Exploring substitutions in a minibinder against a Pif1-like 2B domain

A proline, its side chain closed into a rigid ring, sat on a strand of the binding site among leucines and isoleucines, with more polar loops nearby. It belonged to the target, a eukaryotic DNA helicase Pif1-like 2B domain-containing protein. All structures and outcomes described here were predicted by a model, so they are plausible but untested by experiment.

Target sequence, possibly a single domain of the protein: MPGNETVYKAVDMIMSEDPQDQLTFPEEFLNSLTPTGLPPYELKLKIGCIIMLLRNLAPSKGLCNGTRLIITKLQQNIIQAKSIDGTKTFLIPRIPLIPSQTNMPFKFKRLQFPIRFAFSMTINKSQGQTF

Starting minibinder, 86 residues: QNFFMSDEDLRLAIRAFVEQGLLKEDDDENGDYFKLLKEVVGEKGVKKLKKMAENIDKMSKKELQKLFDQITDAYDKIDKIRKANQ

Here is the predicted structure of the unmutated complex.
């Protein structure tokens, strides 16, 4: 049972000037899409969760696609997270995210945190791993 | 729009991008992302973004939103270039 979760719903917008596309692909349809490399429409986050970054935001500073972080603070449009070793703190804002490849005849953008839930690491069973 | 950021959130997000490195000059000018940033927006574009970021405390919401969109558009273009080079 989840405790003090904060639920973050994305904002999805079709990237088409054609009014017929807006009728054919309404927002609730876009909300249901799970394109590879995008966060889900709905993120359920809480402090202490391990997340994985889905975009390179500052690779020279350790904010790379695939970087795991620990949530320390939740705000409406910004989360604060720390590195796994706890030595660095980062701010991760919601950003517009556009699927890079899709079977659909249109593009859309999703305003959401560029993260996904990382499954909790089995740290106790893998204590020899670096953190 | 309530699903867009407030002025305060926009300033915080833009500062995060600047201080965490996209627009901050790396010690190595050949760093992967700074080089790609120059390629995407040009040297004049980098200079313009840095100048705008220095003035965010004085910007209106429209100006903050425009700067934020320019930064995030640059991220999207960099991502596309990296995929094209695979």
């Amino acid at each position: 049972m989840p405790g003090n979760e904060t639920v973050y719903k994305a904002v999805d917008m079709i990237m088409s000037e054609d009014p017929q596309d807006q009728l054919t692909f309404p927002e609730e349809f876009l909300n249901s899409l799970t394109p590879t490399g995008l966060p889900p429409y709905e993120l359920k986050l809480k402090i202490g969760c391990i997340i994985m970054l889905l975009r390179n935001l500052a690779p020279s500073k350790g904010l790379c696609n695939g970087t795991r972080l620990i949530i320390t603070k939740l705000q409406q449009n910004i989360i604060q997270a720390k590195s796994i070793d706890g030595t660095k703190t980062f701010l991760i804002p919601r950003i517009p995210l556009i699927p890079s490849q899709t079977n659909m005849p249109f593009k859309f953008k999703r305003l959401q945190f560029p993260i996904r839930f990382a499954f909790s690491m089995t740290i106790n069973k893998s204590q020899g791993q670096t953190f | 729009q309530n699903f867009f950021m407030s002025d305060e959130d926009l300033r915080l997000a833009i500062r995060a991008f600047v201080e965490q490195g996209l627009l901050k000059e790396d010690d190595d000018e050949n760093g992967d992302y700074f080089k790609l940033l120059k390629e995407v927006v040009g040297e004049k574009g980098v200079k313009k973004l840095k100048k705008m970021a220095e003035n965010i405390d004085k910007m209106s919401k429209k100006e903050l939103q425009k700067l934020f969109d320019q930064i995030t558009d640059a991220y999207d273009k960099i991502d596309k270039i990296r995929k094209a080079n695979q």

The binder's first helix lay against target N77, I78, F90, L91 and P93, its second against target N56 and P59, and its fourth against target L57, I95, P96 and S100. Each variant was made from the best design so far, the incumbent, and compared with it. Residues belong to the binder unless marked as the target's.

The first variant changed Y to F at position 33 and L to F at position 67. Y33, in the second helix, rested on target N56 and P59, while L67, in the fourth, had no steady partner. Predicted affinity was far lower, and the binder could not be placed reliably. A bulkier residue at 67 may have disturbed the binder's own packing, though the hydroxyl at 33 was lost too.

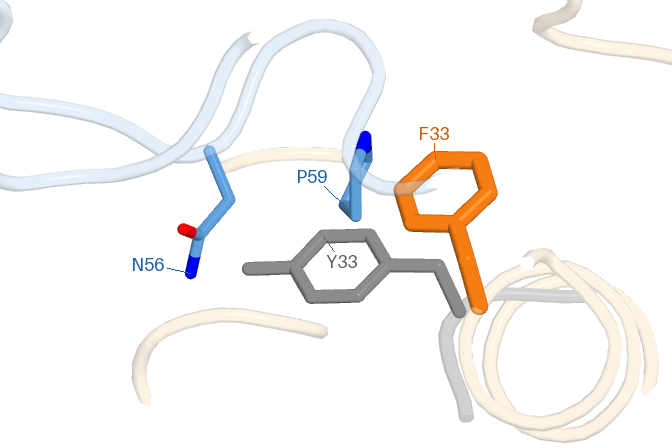
Y to F at position 33, with the old side chain gray, the new one orange, and target N56 and P59 blue. Here and below, any dashes link polar atoms that lie close in one sampled model; some don't hold up in repeat predictions, and the text doesn't count them.

Next came F to H at position 3, F to E at position 4 and Y to K at position 75. In the opening loop, F3 lay on target V11 and F4 grazed target N77. Y75 leaned on target L57 and hydrogen-bonded to its backbone. Computed binding went down sharply, leaving no dependable arrangement. Trading three aromatic residues for more polar ones probably removed too much nonpolar surface.

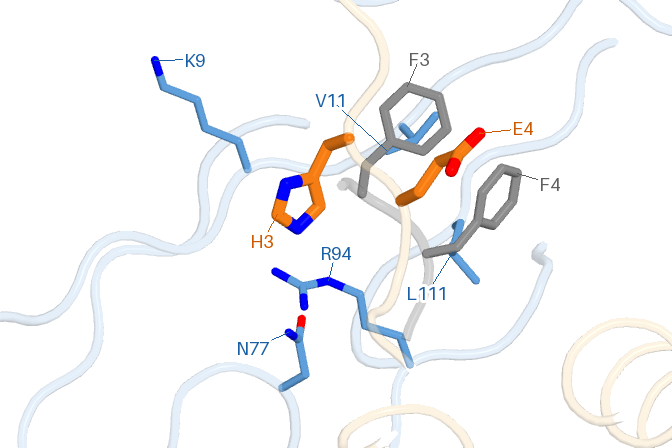
F to H at position 3 and F to E at position 4, near target V11, N77 and L111.

Another variant combined F to N at position 4, T to Y at position 72 and R to Y at position 82. T72 sat against target I95 and P96, whereas F4 and R82 only brushed the target. The calculation strongly disfavored it and gave no trustworthy complex. Tyrosine may have been too large for the threonine's space.

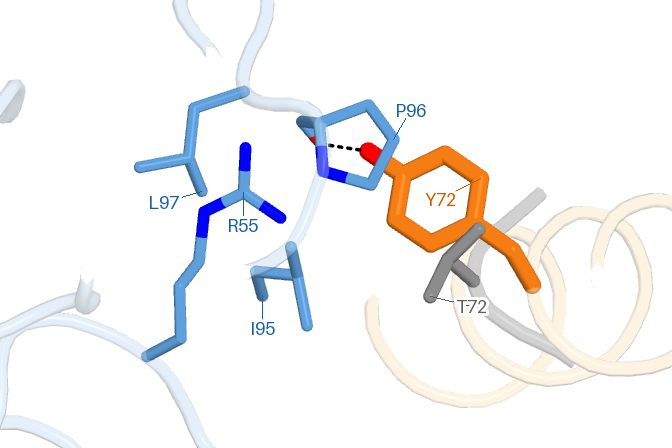
T to Y at position 72, beside target R55, I95, P96 and L97.

Y to F at position 33 and Y to K at position 75 were then joined by R to L at position 82. The old residues all met the target loop spanning N56 to P59, R82 only faintly. Predicted binding was reduced. F33 held only target P59, L82 had no lasting contact, and K75 stayed on target L57 but bonded to the backbone of target N56. A flexible lysine perhaps covered this loop less well than a ring.

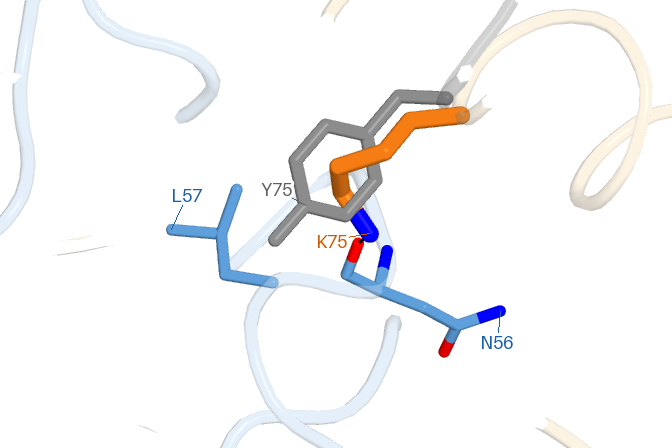
Y to K at position 75, beside target N56 and L57.

The fifth variant made F to L at position 17, which lay on target P93, and D to H at position 76, which grazed target I98. Predicted affinity was higher, and this became the incumbent. L17 reached both target P93 and I95, and H76 settled against target I98. A branched leucine may have fitted the strand better, and a ring may have suited isoleucine better than a carboxylate did, but neither was tested alone.

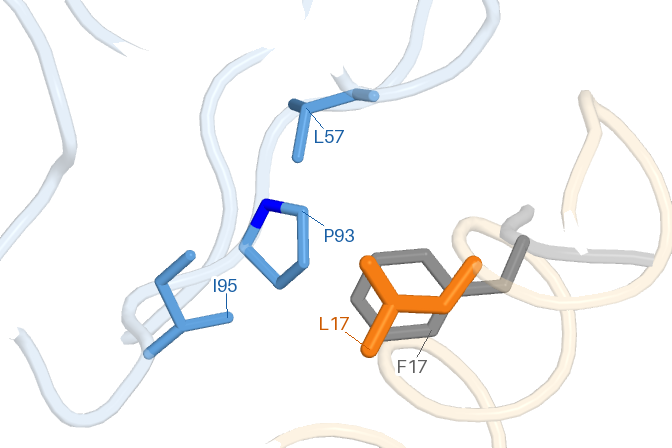
F to L at position 17, with target L57, P93 and I95.

The first helix then received D to E at position 9, E to L at position 19 and Q to E at position 20. Hydrogen bonds had linked D9 to target N77, the E19 backbone to target K61, and Q20 to the backbone of target L91. These substitutions were expected to hurt greatly, and the binder's placement became uncertain. One possible cause was that glutamate lacks glutamine's hydrogen-bond donor.

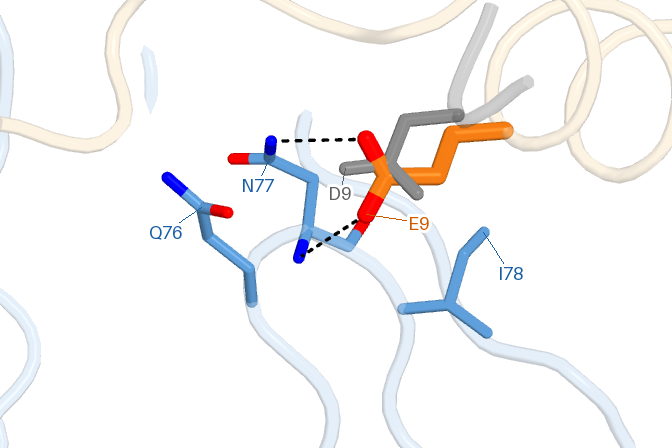
D to E at position 9, beside target Q76, N77 and I78.

In the fourth helix, F to Y at position 68 was paired with Y to L at position 75. F68 had covered target I95 and P96, and Y75 had bonded to target L57. Predicted binding was essentially unchanged, so the incumbent stayed. Y68 kept target P96 and bonded to the backbone of target R94, Q20 gained packing against target L91, and L75 only skimmed its loop. Gains and losses may have cancelled.

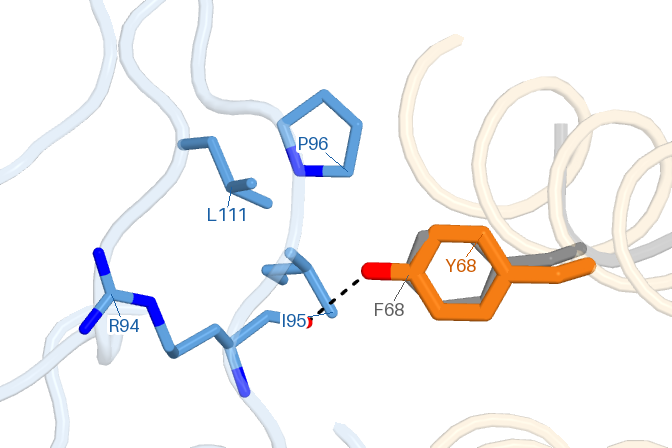
F to Y at position 68, with target R94, I95, P96 and L111.

The following variant took A to G at position 16, which touched target L91 and P93, and R to E at position 82, which just reached target N56. Computed binding held about level, and neither was kept. G16 largely lost its packing and L17 left target I95, but E82 hydrogen-bonded to target N56 and D79 formed a salt bridge with target R55. These polar links possibly offset the missing methyl group.

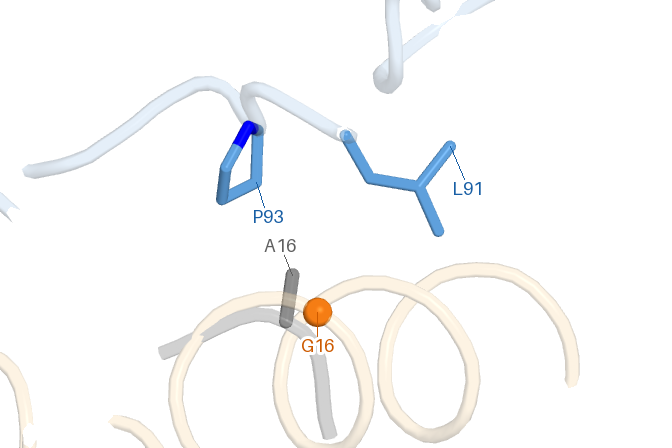
A to G at position 16, facing target L91 and P93.

E to D at position 19 was tried with G to F at position 31. The E19 backbone had bonded to target K61, and G31, in a loop, had brushed target S60. The calculation showed no clear preference, leaving the incumbent in place. D19 scarcely met target K61, F31 found no steady partner, and L17 slipped off target I95, suggesting that those contacts mattered little.

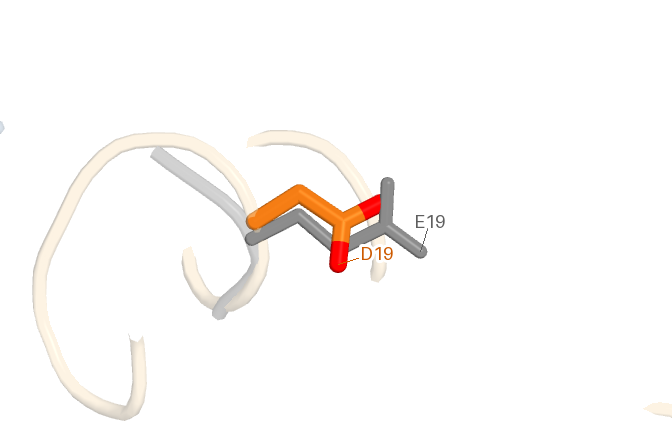
E to D at position 19, with no target residue near enough to draw.

Then came Q to A at position 20 and N to V at position 30. Q20 had bonded to the backbone of target L91, while the loop residue N30 had no regular contact. Predicted affinity fell steeply, with no convincing bound position. Alanine could not supply that hydrogen bond, a likely cause, although valine might also have strained the binder's loop.

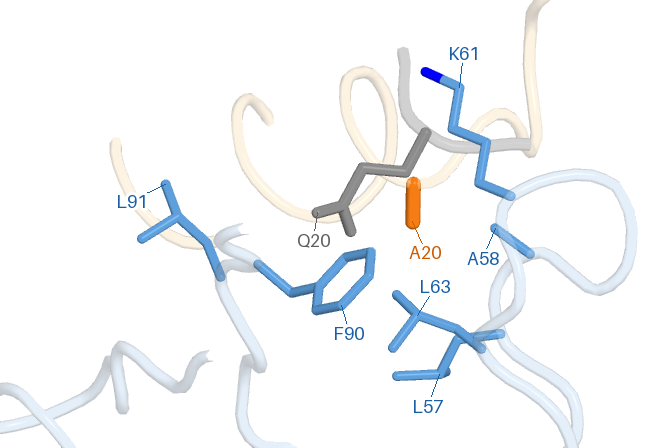
Q to A at position 20, near target K61, L63, F90 and L91.

The eleventh variant carried L to E at position 17, Q to N at position 20 and F to L at position 68. Between them, the old residues had followed the target strands across L91, P93, I95 and P96. It was heavily disfavored by the calculation, and no reliable complex emerged. A charge against nonpolar residues, a shorter amide and a lost ring could each have contributed.

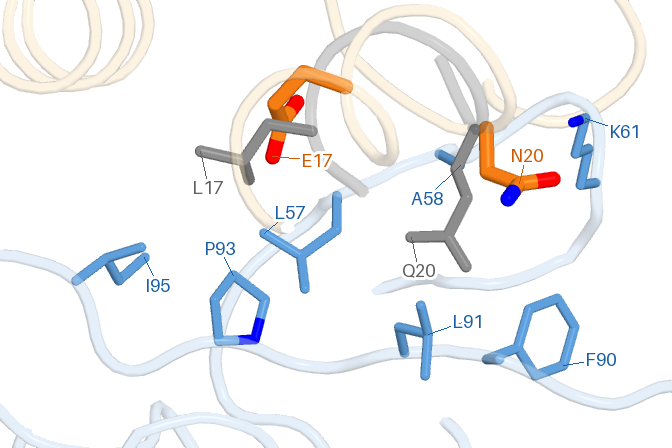
Q to N at position 20 and L to E at position 17, overlaid on the earlier design's pose near target L91, P93 and I95.

A to G at position 16 returned alongside L to V at position 17. These neighbors had together covered target L91, P93 and I95. Computed binding dropped a long way, and the docking was unresolved. Since G16 had been tolerated earlier, suspicion fell on valine or on the pairing, as both residues were smaller and less suited to a helix.

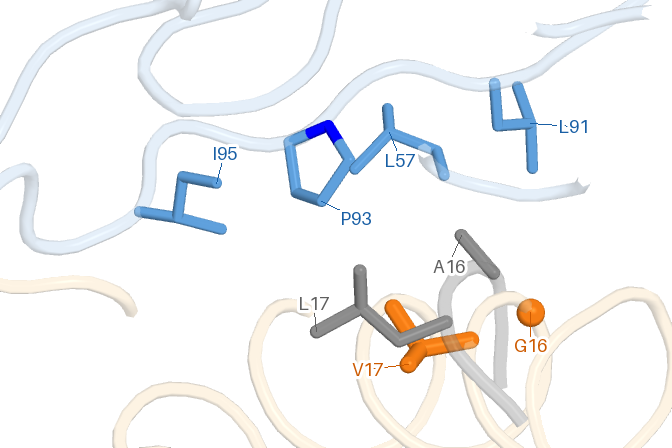
L to V at position 17 and A to G at position 16, overlaid on the earlier design's pose by target L91, P93 and I95.

The next substitutions were F to P at position 4, L to K at position 12 and Y to F at position 33. F4 had no steady contact, L12 lay on target I78, and Y33 touched target N56 and P59, bonding to the former's backbone. Predicted binding was improved, and all three entered the incumbent. P4 took over target V11 from F3, K12 kept target I78, F33 kept target P59, and Q20 gained packing against target L91. Proline may have steadied the opening loop, though its share was not isolated. The result also pointed to F67 as the first variant's likelier problem.

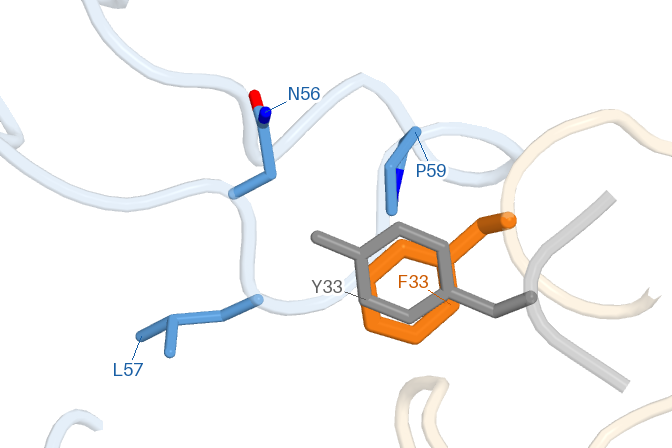
Y to F at position 33, with target N56, L57 and P59.

On this background came F to M at position 3, A to D at position 16 and F to Y at position 68. F3 now nestled among target M13, P96, K109 and L111, A16 faced target L91, and F68 covered target I95 and P96. Predicted affinity was much lower, with no secure placement. Y68 had been tolerated before, so an aspartate pressed against leucine was a plausible cause.

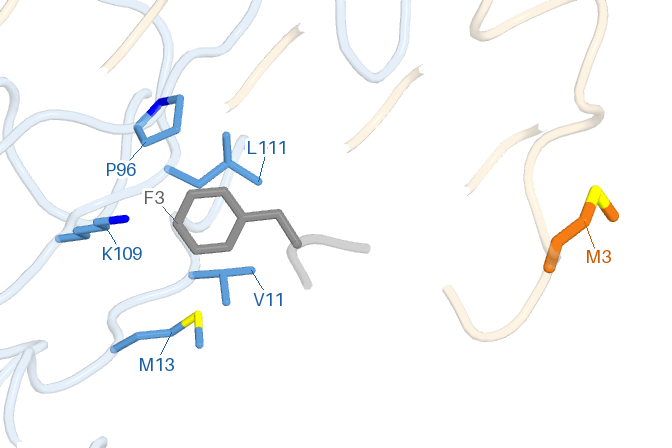
F to M at position 3, overlaid on the earlier design's pose among target M13, P96, K109 and L111.

Another variant made P to I at position 4, D to H at position 9 and Q to S at position 20. P4 had rested on target V11, and D9 and Q20 had bonded to target N77 and L91 respectively. The set was expected to hurt badly, and its contacts could not be assigned. Serine was probably too short to replace glutamine, though the other changes may have added to the loss.

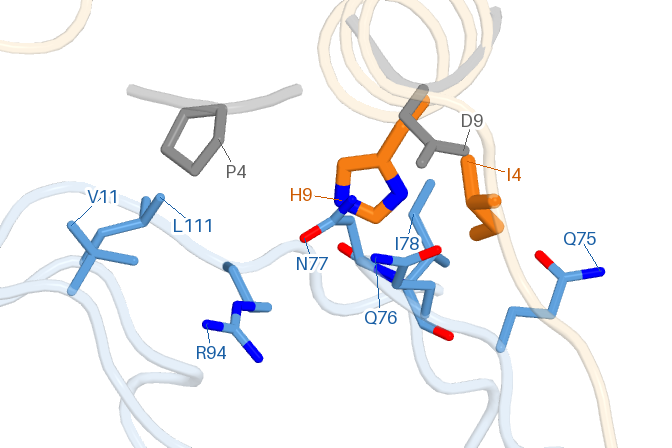
D to H at position 9 and P to I at position 4, overlaid on the earlier design's pose near target V11, N77 and I78.

D to E at position 9, Y to L at position 75 and H to D at position 76 altered the partners of target N77, L57 and I98 respectively. Computed binding went down. E9 preserved its hydrogen bond and D76 still met target I98, but L75 lost the backbone bond and most of its packing. That loss, without Y68 to compensate, may have combined with the reversal at 76.

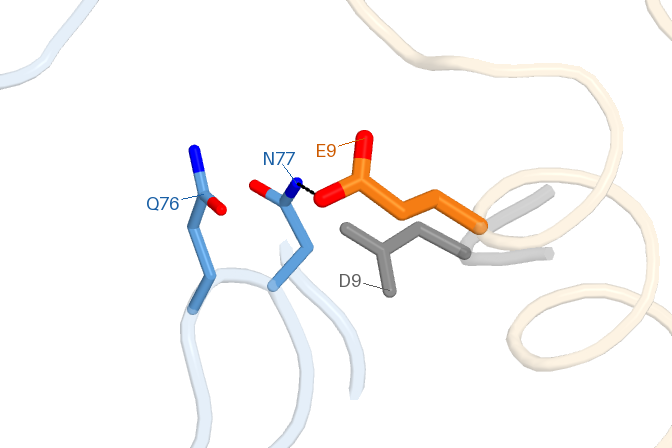
D to E at position 9, beside target Q76 and N77.

The opening loop next received F to V at position 3 and P to Q at position 4. F3 had touched target M13, P96, K109 and L111, and P4 had touched target V11. Predicted affinity hardly moved, and the incumbent was retained. V3 reached only target L111, and Q4 had no lasting partner. The contacts did not explain why so much lost packing cost so little.

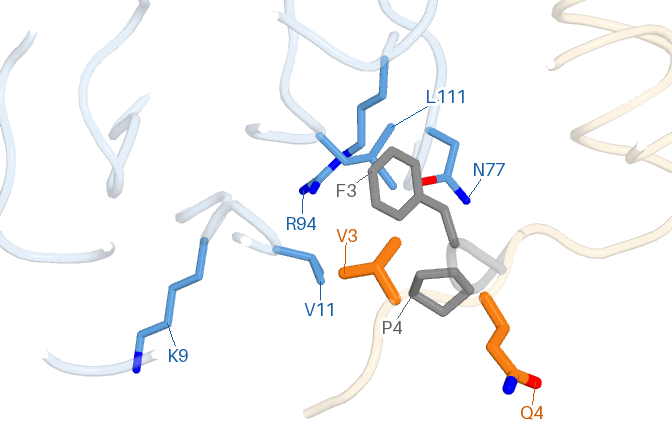
F to V at position 3 and P to Q at position 4, with the old binder overlaid on the new pose near target V11 and L111.

Q to V at position 1 was combined with F to Y at position 3 and L to W at position 17. Q1 had lain on target M13, F3 in the adjoining patch, and L17 on target P93. Predicted binding was greatly reduced. V1 kept target M13, Y3 held only target L111, and W17 touched target P93 and I95. V3 had shed the same contacts harmlessly, so crowding by tryptophan or the new hydroxyl seemed likelier than lost packing.

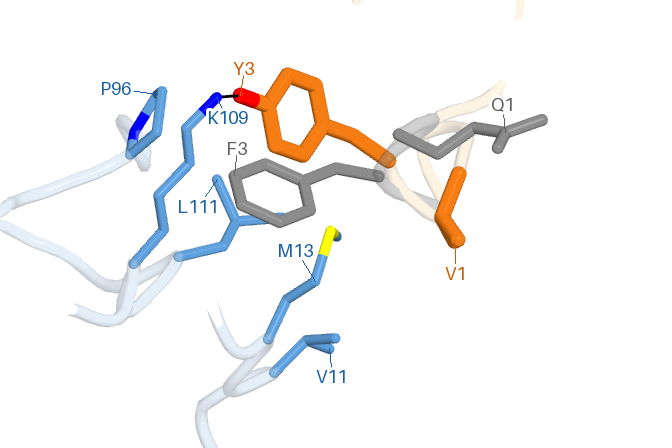
F to Y at position 3 and Q to V at position 1, with target M13, P96, K109 and L111.

F to Y at position 3 also appeared with Q to K at position 20 and H to A at position 76. F3 had occupied the patch around target L111, Q20 had bonded to target L91, and H76 had leaned on target I98. The calculation disfavored this by a wide margin and settled on no clear complex. Lysine may have mimicked the amide poorly while bringing positive charge near target K61.

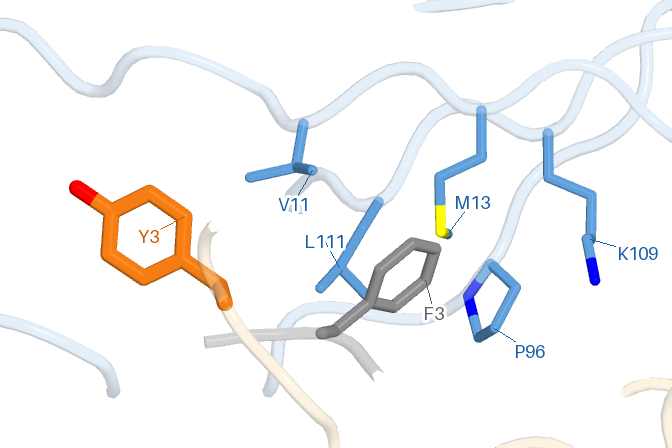
F to Y at position 3, among target V11, M13, P96, K109 and L111.

The best design overall was the thirteenth variant, which carried P4, K12, L17, F33 and H76. Its interface was modelled with confidence, and its predicted affinity was far higher than that of the starting design.

Final sequence: QNFPMSDEDLRKAIRALVEQGLLKEDDDENGDFFKLLKEVVGEKGVKKLKKMAENIDKMSKKELQKLFDQITDAYHKIDKIRKANQ

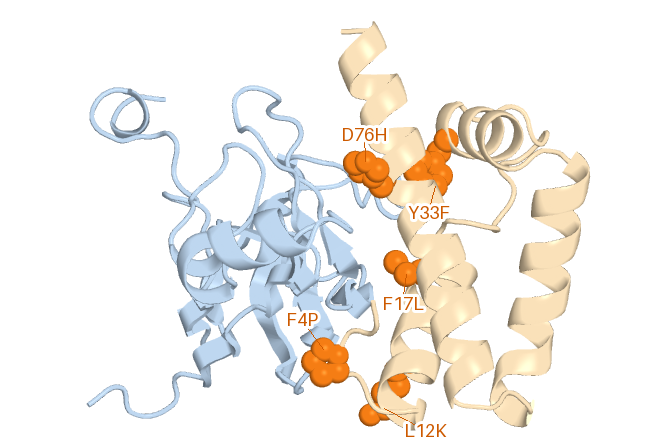
The whole final complex, with the target pale blue, the binder pale orange, and side chains that differ from the start as orange spheres.

The predictions favored compact, uncharged side chains over the target's nonpolar strands: A13, A16 and L17 against target L91 and P93, and T72 beside an aromatic ring at 68 against target I95 and P96, with H76 on target I98. Around this core they favored hydrogen bonds from Q20 to the backbone of target L91, from Y75 to the backbone of target L57, and from an acidic residue at 9 to target N77, along with a salt bridge from D79 to target R55. Positions 3, 4, 19, 31 and 82 appeared more forgiving.

Every variant that replaced Q20 had far lower predicted affinity. The predictions also argued against acidic residues at 16 or 17, valine or tryptophan at 17, and added bulk at 67 or 72. Because substitutions always came in groups, each of these preferences remained an inference.